Replacements in an antibody Fv against an Actinomycetes tail terminator

The target is a tail terminator from Actinomycetes, possibly one domain of it: MSGYERDLLAGLAQELDDATVATYRPDTPLEDAETAITFGTMPDRPDRCVTLTTYPISDEPREAKSLVGVQVRCRAESYLDAVDLNGQIFDALHGLTGRQYGTCHLVQLQRRSSIPMGTDGDQRWEYSANFYADINPPTTALRPE
The starting antibody Fv, heavy chain then light chain, is: VH: EVQLQQSGAELVKAGASVKLSCPASGLTLTAYAMHWVKQRPEQGLEWIGRIAVGNGETKFDPKFQGKATITADTSSNTAYLQLSSLTSEDTAVYYCARKYFGTLLYWGQGTTLTVSS VL: DIQMTQSSSSFSVSLGDRVTITCKATEDISDYLAWYQQKPGSAPRLLISGASTLQTGVPSRFSGSGSGKDYTLSITSLQTEDVATYYCQQNYKEPYTFGGGTKLEIK

Co-folded model of the target and the binder:
């Protein structure tokens, strides 16, 4: 069973990798100079990381049509590096349309907010961006179209 | 639809430099990386390098360090490959390509470079 | 750097044959392997990504298999339009590298 939110996350991670904003290689540790992509949990290493998390916004009750929030957190060694990384994420993701990610059809992706999160205990800066994904998940008996 | 329309064939003297172009349509280069691949006559494919257009970072196969320079012009939506100090070993077809889901899916038609003595 | 080796540079084949092309990496590439077809005068065409995923529009007589360091492209019931050179490529880490190519020739 493949969940459509899993497919959405993997698809967006691959978009970031294709644009060389970050590296999506979930099965192998990355080098210290690389920028990791992870889901849910931001790892301690490498210092540069992009972490994606989904959350529901709305689900149409009779159509296979949903609005899914995607939080894209990024961390870098300094404030300006984090600003730059957050900007590269925006350039790669904002405005995506017409993508098929496994069972998830992405109609449109747009950034709705971006917030500086400050430093962690190691003086690394974090930004958080929230994107809204208009998607068509797989149909079900109760959402047949 | 993504299209990569490479510049036409080049005949260049040994020792000179050349700049090959790869105009893109159907995509904005700032949201993509552009890759370059070399193929000498009757030989295989060699990955030269790529540019991450959003931040200007490049990476090259070590064999092309010092030989190749990759740049992009976002206003014209065009990526470039510059080759310096040309020799007969640089005679080849040069492809630009865009990665999609980890693989090079979209390819230009290739530019033939001939280096004369 | 990861080197990719295709054991045969050419095969003489007949129409209708089953053809198998092998590709070996110098380290585990975790199925980050693509197969390309190239005909004279044309750019390479992606056939298979992720070791086994057939690209849209590629005939079902093509298939990919393997894992770790060892990968295989298979063509069943060879057709005249399948006469080409075939390359494997790892996209596990940069620099990306290609195999040396395997040319299919009709007997």
């Amino acid at each position: 069973m493949s969940g459509y939110e899993r497919d959405l996350l993997a698809g967006l991670a691959q978009e970031l990798d294709d644009a060389t904003v970050a590296t999506y290689r979930p099965d192998t540790p990355l080098e210290d100079a690389e920028t990791a992509i992870t889901f849910g949990t931001m790892p301690d290493r490498p210092d540069r990381c992009v972490t994606l998390t989904t959350y529901p916004i709305s689900d149409e009750p009779r159509e296979a049509k949903s609005l899914v929030g995607v939080q894209v957190r990024c961390r870098a060694e300094s404030y300006l590096d984090a600003v730059d990384l957050n900007g590269q994420i925006f350039d790669a993701l904002h405005g995506l349309t017409g993508r098929q990610y496994g069972t998830c059809h992405l109609v449109q992706l747009q950034r709705r907010s971006s917030i500086p999160m400050g430093t962690d205990g190691d003086q690394r800066w974090e930004y958080s961006a929230n994107f809204y994904a208009d998607i068509n998940p797989p149909t079900t008996a109760l959402r047949p179209e | 639809e993504v299209q990569l329309q490479q510049s036409g064939a080049e005949l260049v003297k040994a020792g000179a430099s050349v700049k090959l172009s790869c105009p893109a349509s159907g995509l904005t280069l700032t949201a993509y990386a552009m890759h370059w691949v070399k193929q000498r006559p009757e030989q295989g494919l060699e990955w030269i390098g790529r540019i991450a257009v959003g931040n200007g970072e490049t990476k090259f196969d070590p064999k092309f360090q010092g030989k190749a320079t990759i740049t992009a012009d976002t206003s014209s939506n065009t990526a470039y490959l510059q080759l310096s100090s040309l020799t007969s070993e640089d005679t080849a077809v040069y492809y630009c390509a865009r990665k999609y889901f980890g693989t090079l899916l979209y390819w230009g038609q290739g530019t033939t470079l001939t280096v004369s003595s | 750097d990861i080197q990719m080796t295709q054991s045969s540079s050419s095969f003489s084949v007949s129409l209708g044959d089953r053809v198998t092309i092998t590709c070996k990496a110098t380290e585990d590439i975790s199925d980050y392997l693509a197969w390309y077809q190239q005909k004279p005068g044309s750019a390479p065409r992606l056939l298979i990504s992720g070791a086994s995923t057939l690209q849209t529009g590629v005939p079902s007589r093509f298939s990919g298999s393997g894992s770790g360091k060892d990968y295989t492209l298979s063509i069943t019931s060879l057709q005249t339009e399948d006469v080409a050179t075939y390359y494997c490529q790892q996209n596990y880490k940069e620099p990306y590298t290609f195999g040396g190519g395997t040319k299919l020739e009709i007997k």

Residues are numbered sequentially along each chain shown, so antibody numbers follow no standard scheme. Every structure here is a computer model, and every verdict on binding is a prediction drawn from a modeled interface, not a measurement.

The site on the target combines helix residues Q14, D17, D18, A19, Q88, D91 and A92, strand residues R99 and Q100, and loop residues T20, Y24, R25, P26, T28 and E31. It is mostly polar, with both acids and arginines. In the starting model, CDR-H3 of the heavy chain lies by target D17 and D18, CDR-H2 reaches target T20 and Q88, and CDR-L3 of the light chain meets target R25 and T28. Each design below is compared with the parent, meaning the best design so far.

Q: Heavy N55 sits in CDR-H2. What does the replacement N55A do, trading a polar amide for a small methyl group?

A: N55A is strongly disfavored by the calculation, and the parent stays. In the parent, heavy N55 hydrogen-bonds to target Q88 and lies against it. The model gives no trustworthy placement for A55. A likely reason is that alanine has no polar group with which to answer the glutamine.

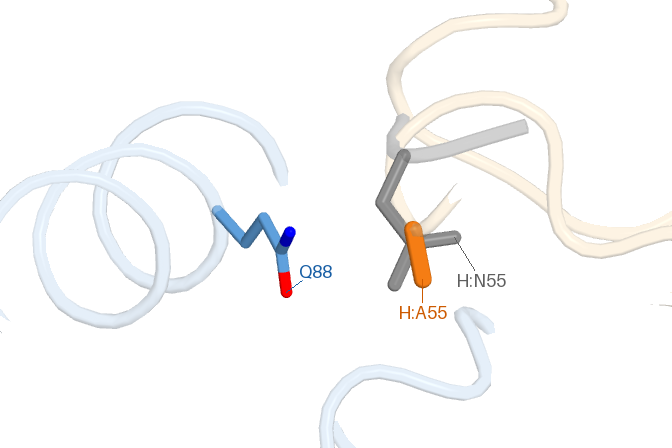
Heavy N55A beside target Q88, with the old side chain gray, the new one orange and the target blue. Each close-up shows one of several predicted models, with close polar atoms joined by dashes; the text counts only contacts that most of the models share.

Q: Light K93 is in CDR-L3. What follows from K93Q, which removes a positive charge but keeps a long polar side chain?

A: The calculation is indifferent: K93Q ranks level with the parent, which is kept. Both lysine and glutamine make only slight contact with target R25, which fits the neutral result. Heavy A31 also comes to rest against target D91, with no visible benefit to the ranking.

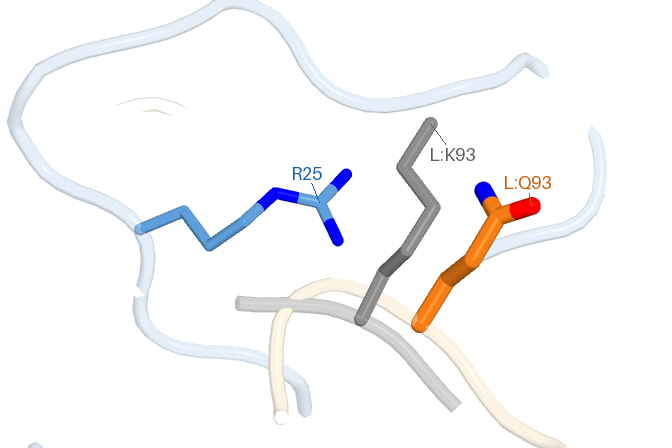
Light K93Q beside target R25.

Q: Back in CDR-H2, how does the design fare with heavy R50L, a charged side chain replaced by a greasy one?

A: Strongly disfavored by the calculation, R50L is dropped. Heavy R50 has only a light touch on target T20, and L50 has no dependable modeled position. So small a contact doesn't explain so large a drop. Losing the positive charge may matter, but the model doesn't show how.

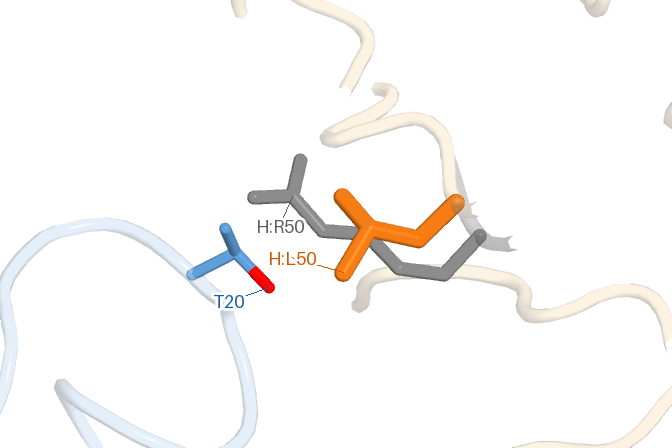
Heavy R50L beside target T20.

Q: Light Y32 belongs to CDR-L1. What does Y32W do, putting a larger aromatic in its place?

A: The calculation strongly disfavors it, so tyrosine remains. Light Y32 lightly contacts target Y24, R25 and P26, whereas W32 can't be placed with confidence. Tryptophan's extra bulk is one possible cause.

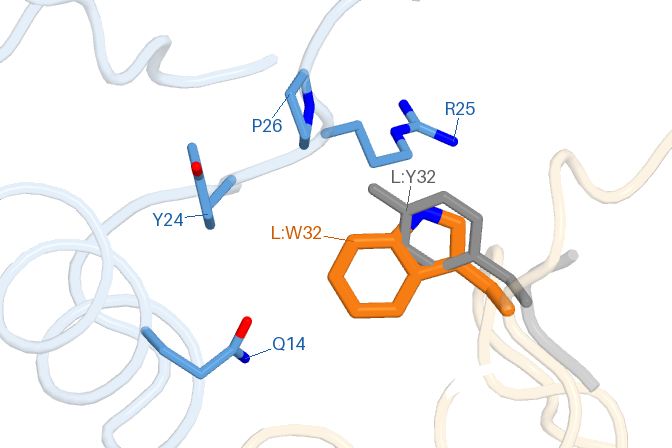
Light Y32W beside target Q14, Y24, R25 and P26.

Q: Heavy G102 lies in CDR-H3. What happens with G102H, where a residue without a side chain gains a ring?

A: G102H is strongly disfavored by the calculation, and the parent is unchanged. The backbone of heavy G102 hydrogen-bonds to target D18, and the model offers no reliable pose that shows H102 keeping that bond. The added side chain probably asks for room that glycine leaves free.

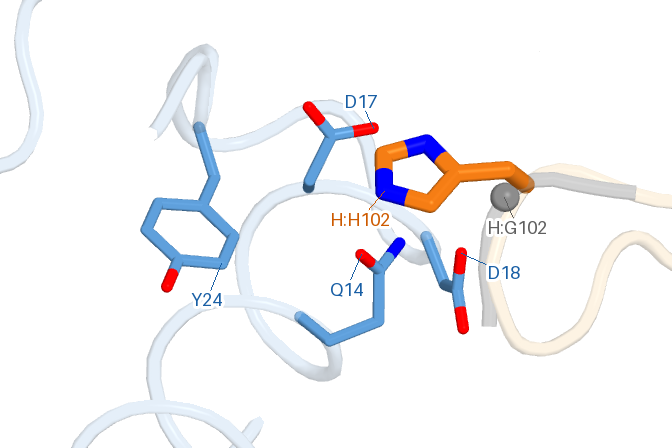
Heavy G102H beside target Q14, D17, D18 and Y24.

Q: Three positions earlier in the same loop, what does heavy K99V do, replacing a positive charge with a small hydrophobic group?

A: This design too is strongly disfavored by the calculation and set aside. Heavy K99 forms a salt bridge with target D17 and lies against target D18. Valine carries no charge to pair with an acid, which likely accounts for much of the loss, though V99 itself isn't confidently placed.

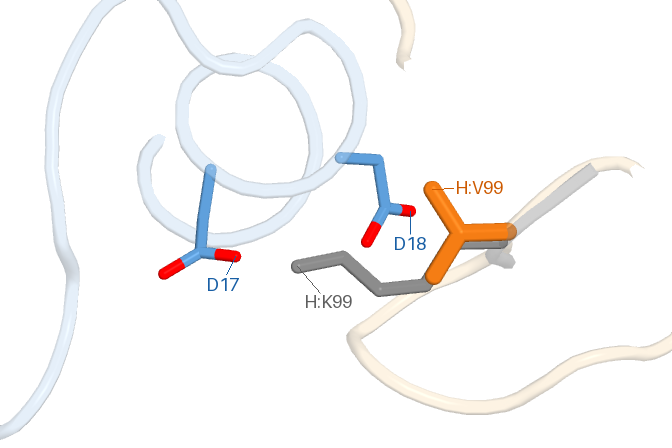
Heavy K99V, laid onto the parent's pose, beside target D17 and D18.

Q: And if heavy G102 becomes phenylalanine, in G102F?

A: The calculation strongly disfavors G102F, and glycine is kept. As with histidine, the starting point is a backbone hydrogen bond to target D18, and the replacement has no pose worth trusting. Side-chain bulk again seems the simplest explanation.

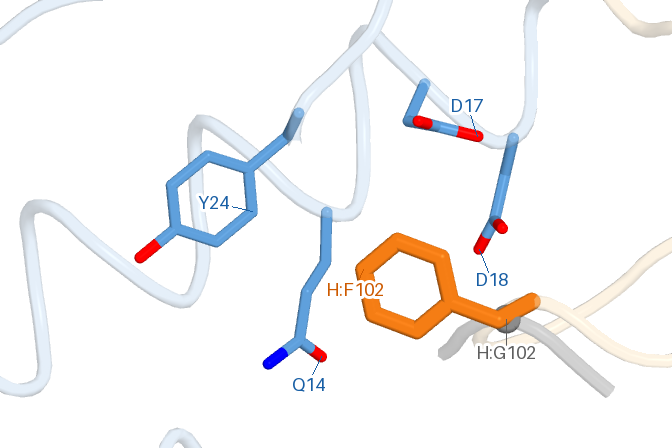
Heavy G102F beside target Q14, D17, D18 and Y24.

Q: Light Y32 can also be made much smaller. What does Y32S do?

A: Y32S is disfavored by the calculation, plainly though less severely than Y32W, and is not carried forward. Serine lacks the ring that lightly meets target Y24, R25 and P26, and S32 has no secure modeled contacts. Taken together, the two designs suggest that tyrosine's size suits this spot.

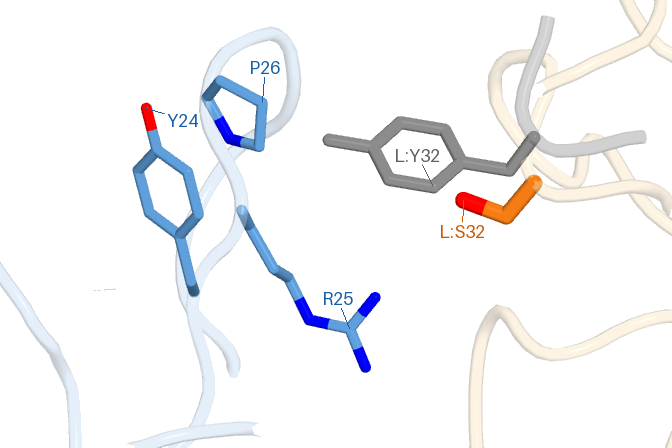
Light Y32S beside target Y24, R25 and P26.

Q: In CDR-H3, heavy Y100F removes one hydroxyl and keeps the ring. What is its effect?

A: Y100F is favored by the calculation and becomes the new parent. Heavy Y100 only grazes target D18 and R99, while F100 lies firmly against target R99. Heavy A31 also settles against target D91. A less polar ring may pack more readily on the arginine's side chain.

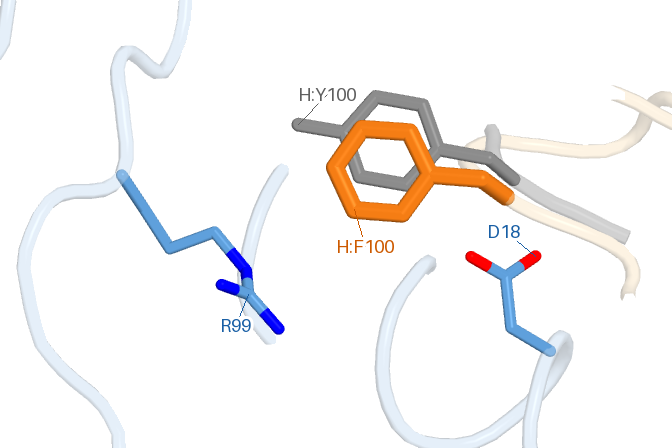
Heavy Y100F beside target D18 and R99.

Q: With F100 now in the parent, what does heavy K99H do, swapping lysine for a shorter side chain that is mostly uncharged at neutral pH?

A: K99H is strongly disfavored by the calculation, so K99 stays. The parent's lysine has its salt bridge with target D17 and its contact with target D18, while H99 has no convincing pose. Like valine, histidine can't be counted on for a full positive charge.

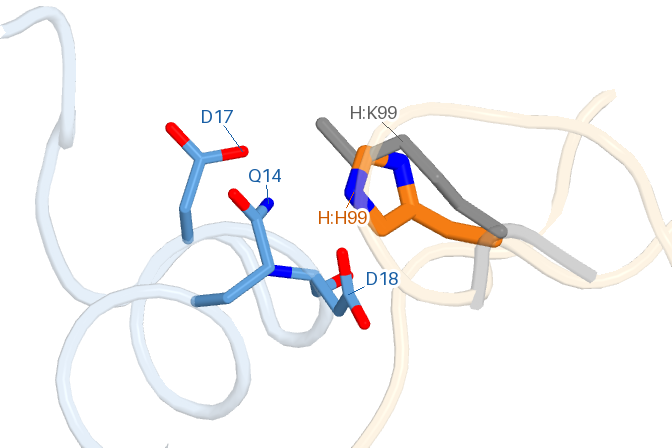
Heavy K99H, laid onto the parent's pose, beside target Q14, D17 and D18.

Q: Heavy G102K offers a positive charge to an acidic patch. How does it rank?

A: It is disfavored by the calculation, clearly but not as heavily as G102H or G102F. K102 keeps the backbone hydrogen bond to target D18 and adds a salt bridge with target D17, where heavy K99 now hydrogen-bonds to the backbone. Heavy F101, however, loses its packing on target Y101. The new charge pairing apparently doesn't repay the cost of a side chain here.

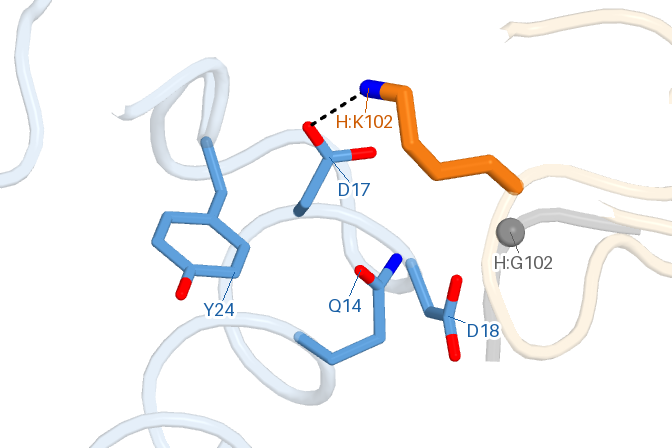
Heavy G102K beside target Q14, D17, D18 and Y24.

Q: Heavy N55D keeps nearly the same size but adds a negative charge. What becomes of it?

A: The calculation strongly disfavors N55D, and the parent keeps its asparagine. In this parent, heavy N55 packs on target Q88, and D55 can't be positioned with confidence. Since size hardly changes, the added charge is the likelier problem.

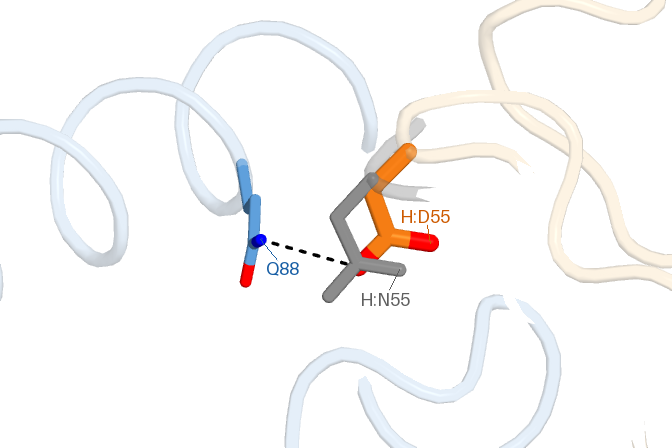
Heavy N55D beside target Q88.

Q: Heavy F101 is in CDR-H3. What does F101K do, exchanging an aromatic ring for a flexible positive charge?

A: F101K is favored by the calculation and joins Y100F in the new parent. The packing of F101 on target Q14 and Y101 disappears, but the backbone hydrogen bond to target D18 remains, and the lysine side chain hydrogen-bonds to the backbone of target Q100. A polar side chain plausibly suits this polar surface better.

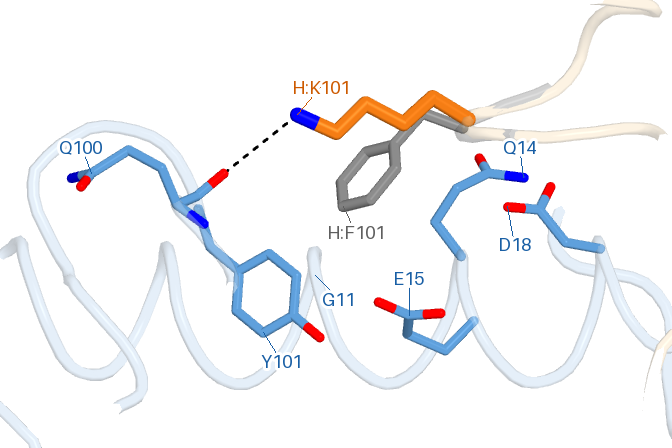
Heavy F101K beside target G11, Q14, E15, D18, Q100 and Y101.

Q: In CDR-L3, light Y96F removes another hydroxyl. What does it do?

A: Y96F is favored by the calculation and is carried forward. Neither Y96 nor F96 has a steady contact with the target, so direct contact doesn't explain the gain. Elsewhere, light K93 now forms a salt bridge with target E31, but whether Y96F causes this is uncertain.

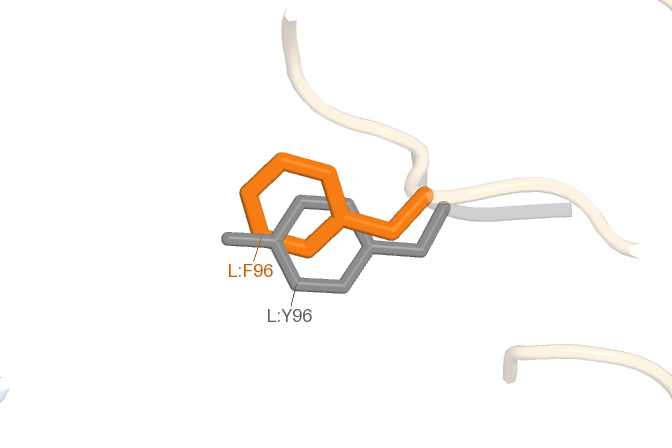
Light Y96F, with no target residue close enough to be drawn.

The best design therefore carries heavy Y100F, heavy F101K and light Y96F, and the calculation favors it strongly over the start: VH: EVQLQQSGAELVKAGASVKLSCPASGLTLTAYAMHWVKQRPEQGLEWIGRIAVGNGETKFDPKFQGKATITADTSSNTAYLQLSSLTSEDTAVYYCARKFKGTLLYWGQGTTLTVSS VL: DIQMTQSSSSFSVSLGDRVTITCKATEDISDYLAWYQQKPGSAPRLLISGASTLQTGVPSRFSGSGSGKDYTLSITSLQTEDVATYYCQQNYKEPFTFGGGTKLEIK

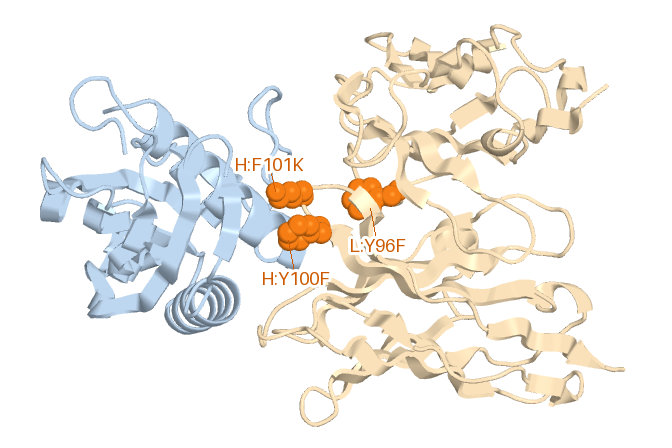
The whole final complex, target pale blue and binder pale orange, with the side chains that differ from the start as orange spheres.

What does this target want from a binder? The final model, held with moderate confidence, suggests the following. At heavy 99 the predictions favor lysine, whose charge meets target D17; valine and histidine both rank far lower there. At heavy 102 they favor glycine, because every side chain tried ranks lower, even one that gains a salt bridge. At heavy 55 they favor a neutral amide facing target Q88, over both alanine and aspartate. At light 32 they favor tyrosine over either a bulkier or a much smaller residue.

Heavy 100 does better with a plain aromatic ring against target R99, and heavy 101 with a lysine that reaches the backbone of target Q100. Heavy R50 is best left alone, although only leucine is tested and the reason is unclear. Light 93 tolerates glutamine in the starting design, but its lysine pairs with target E31 in the final model, where glutamine is untested. Light F96 helps for reasons the contacts don't show. One caution remains: heavy R98 sits near target R99, a pairing of like charges. Overall, the predictions favor keeping the lysine that meets target D17, leaving glycine where it is, and avoiding a swap that strips a polar or charged contact without replacing it.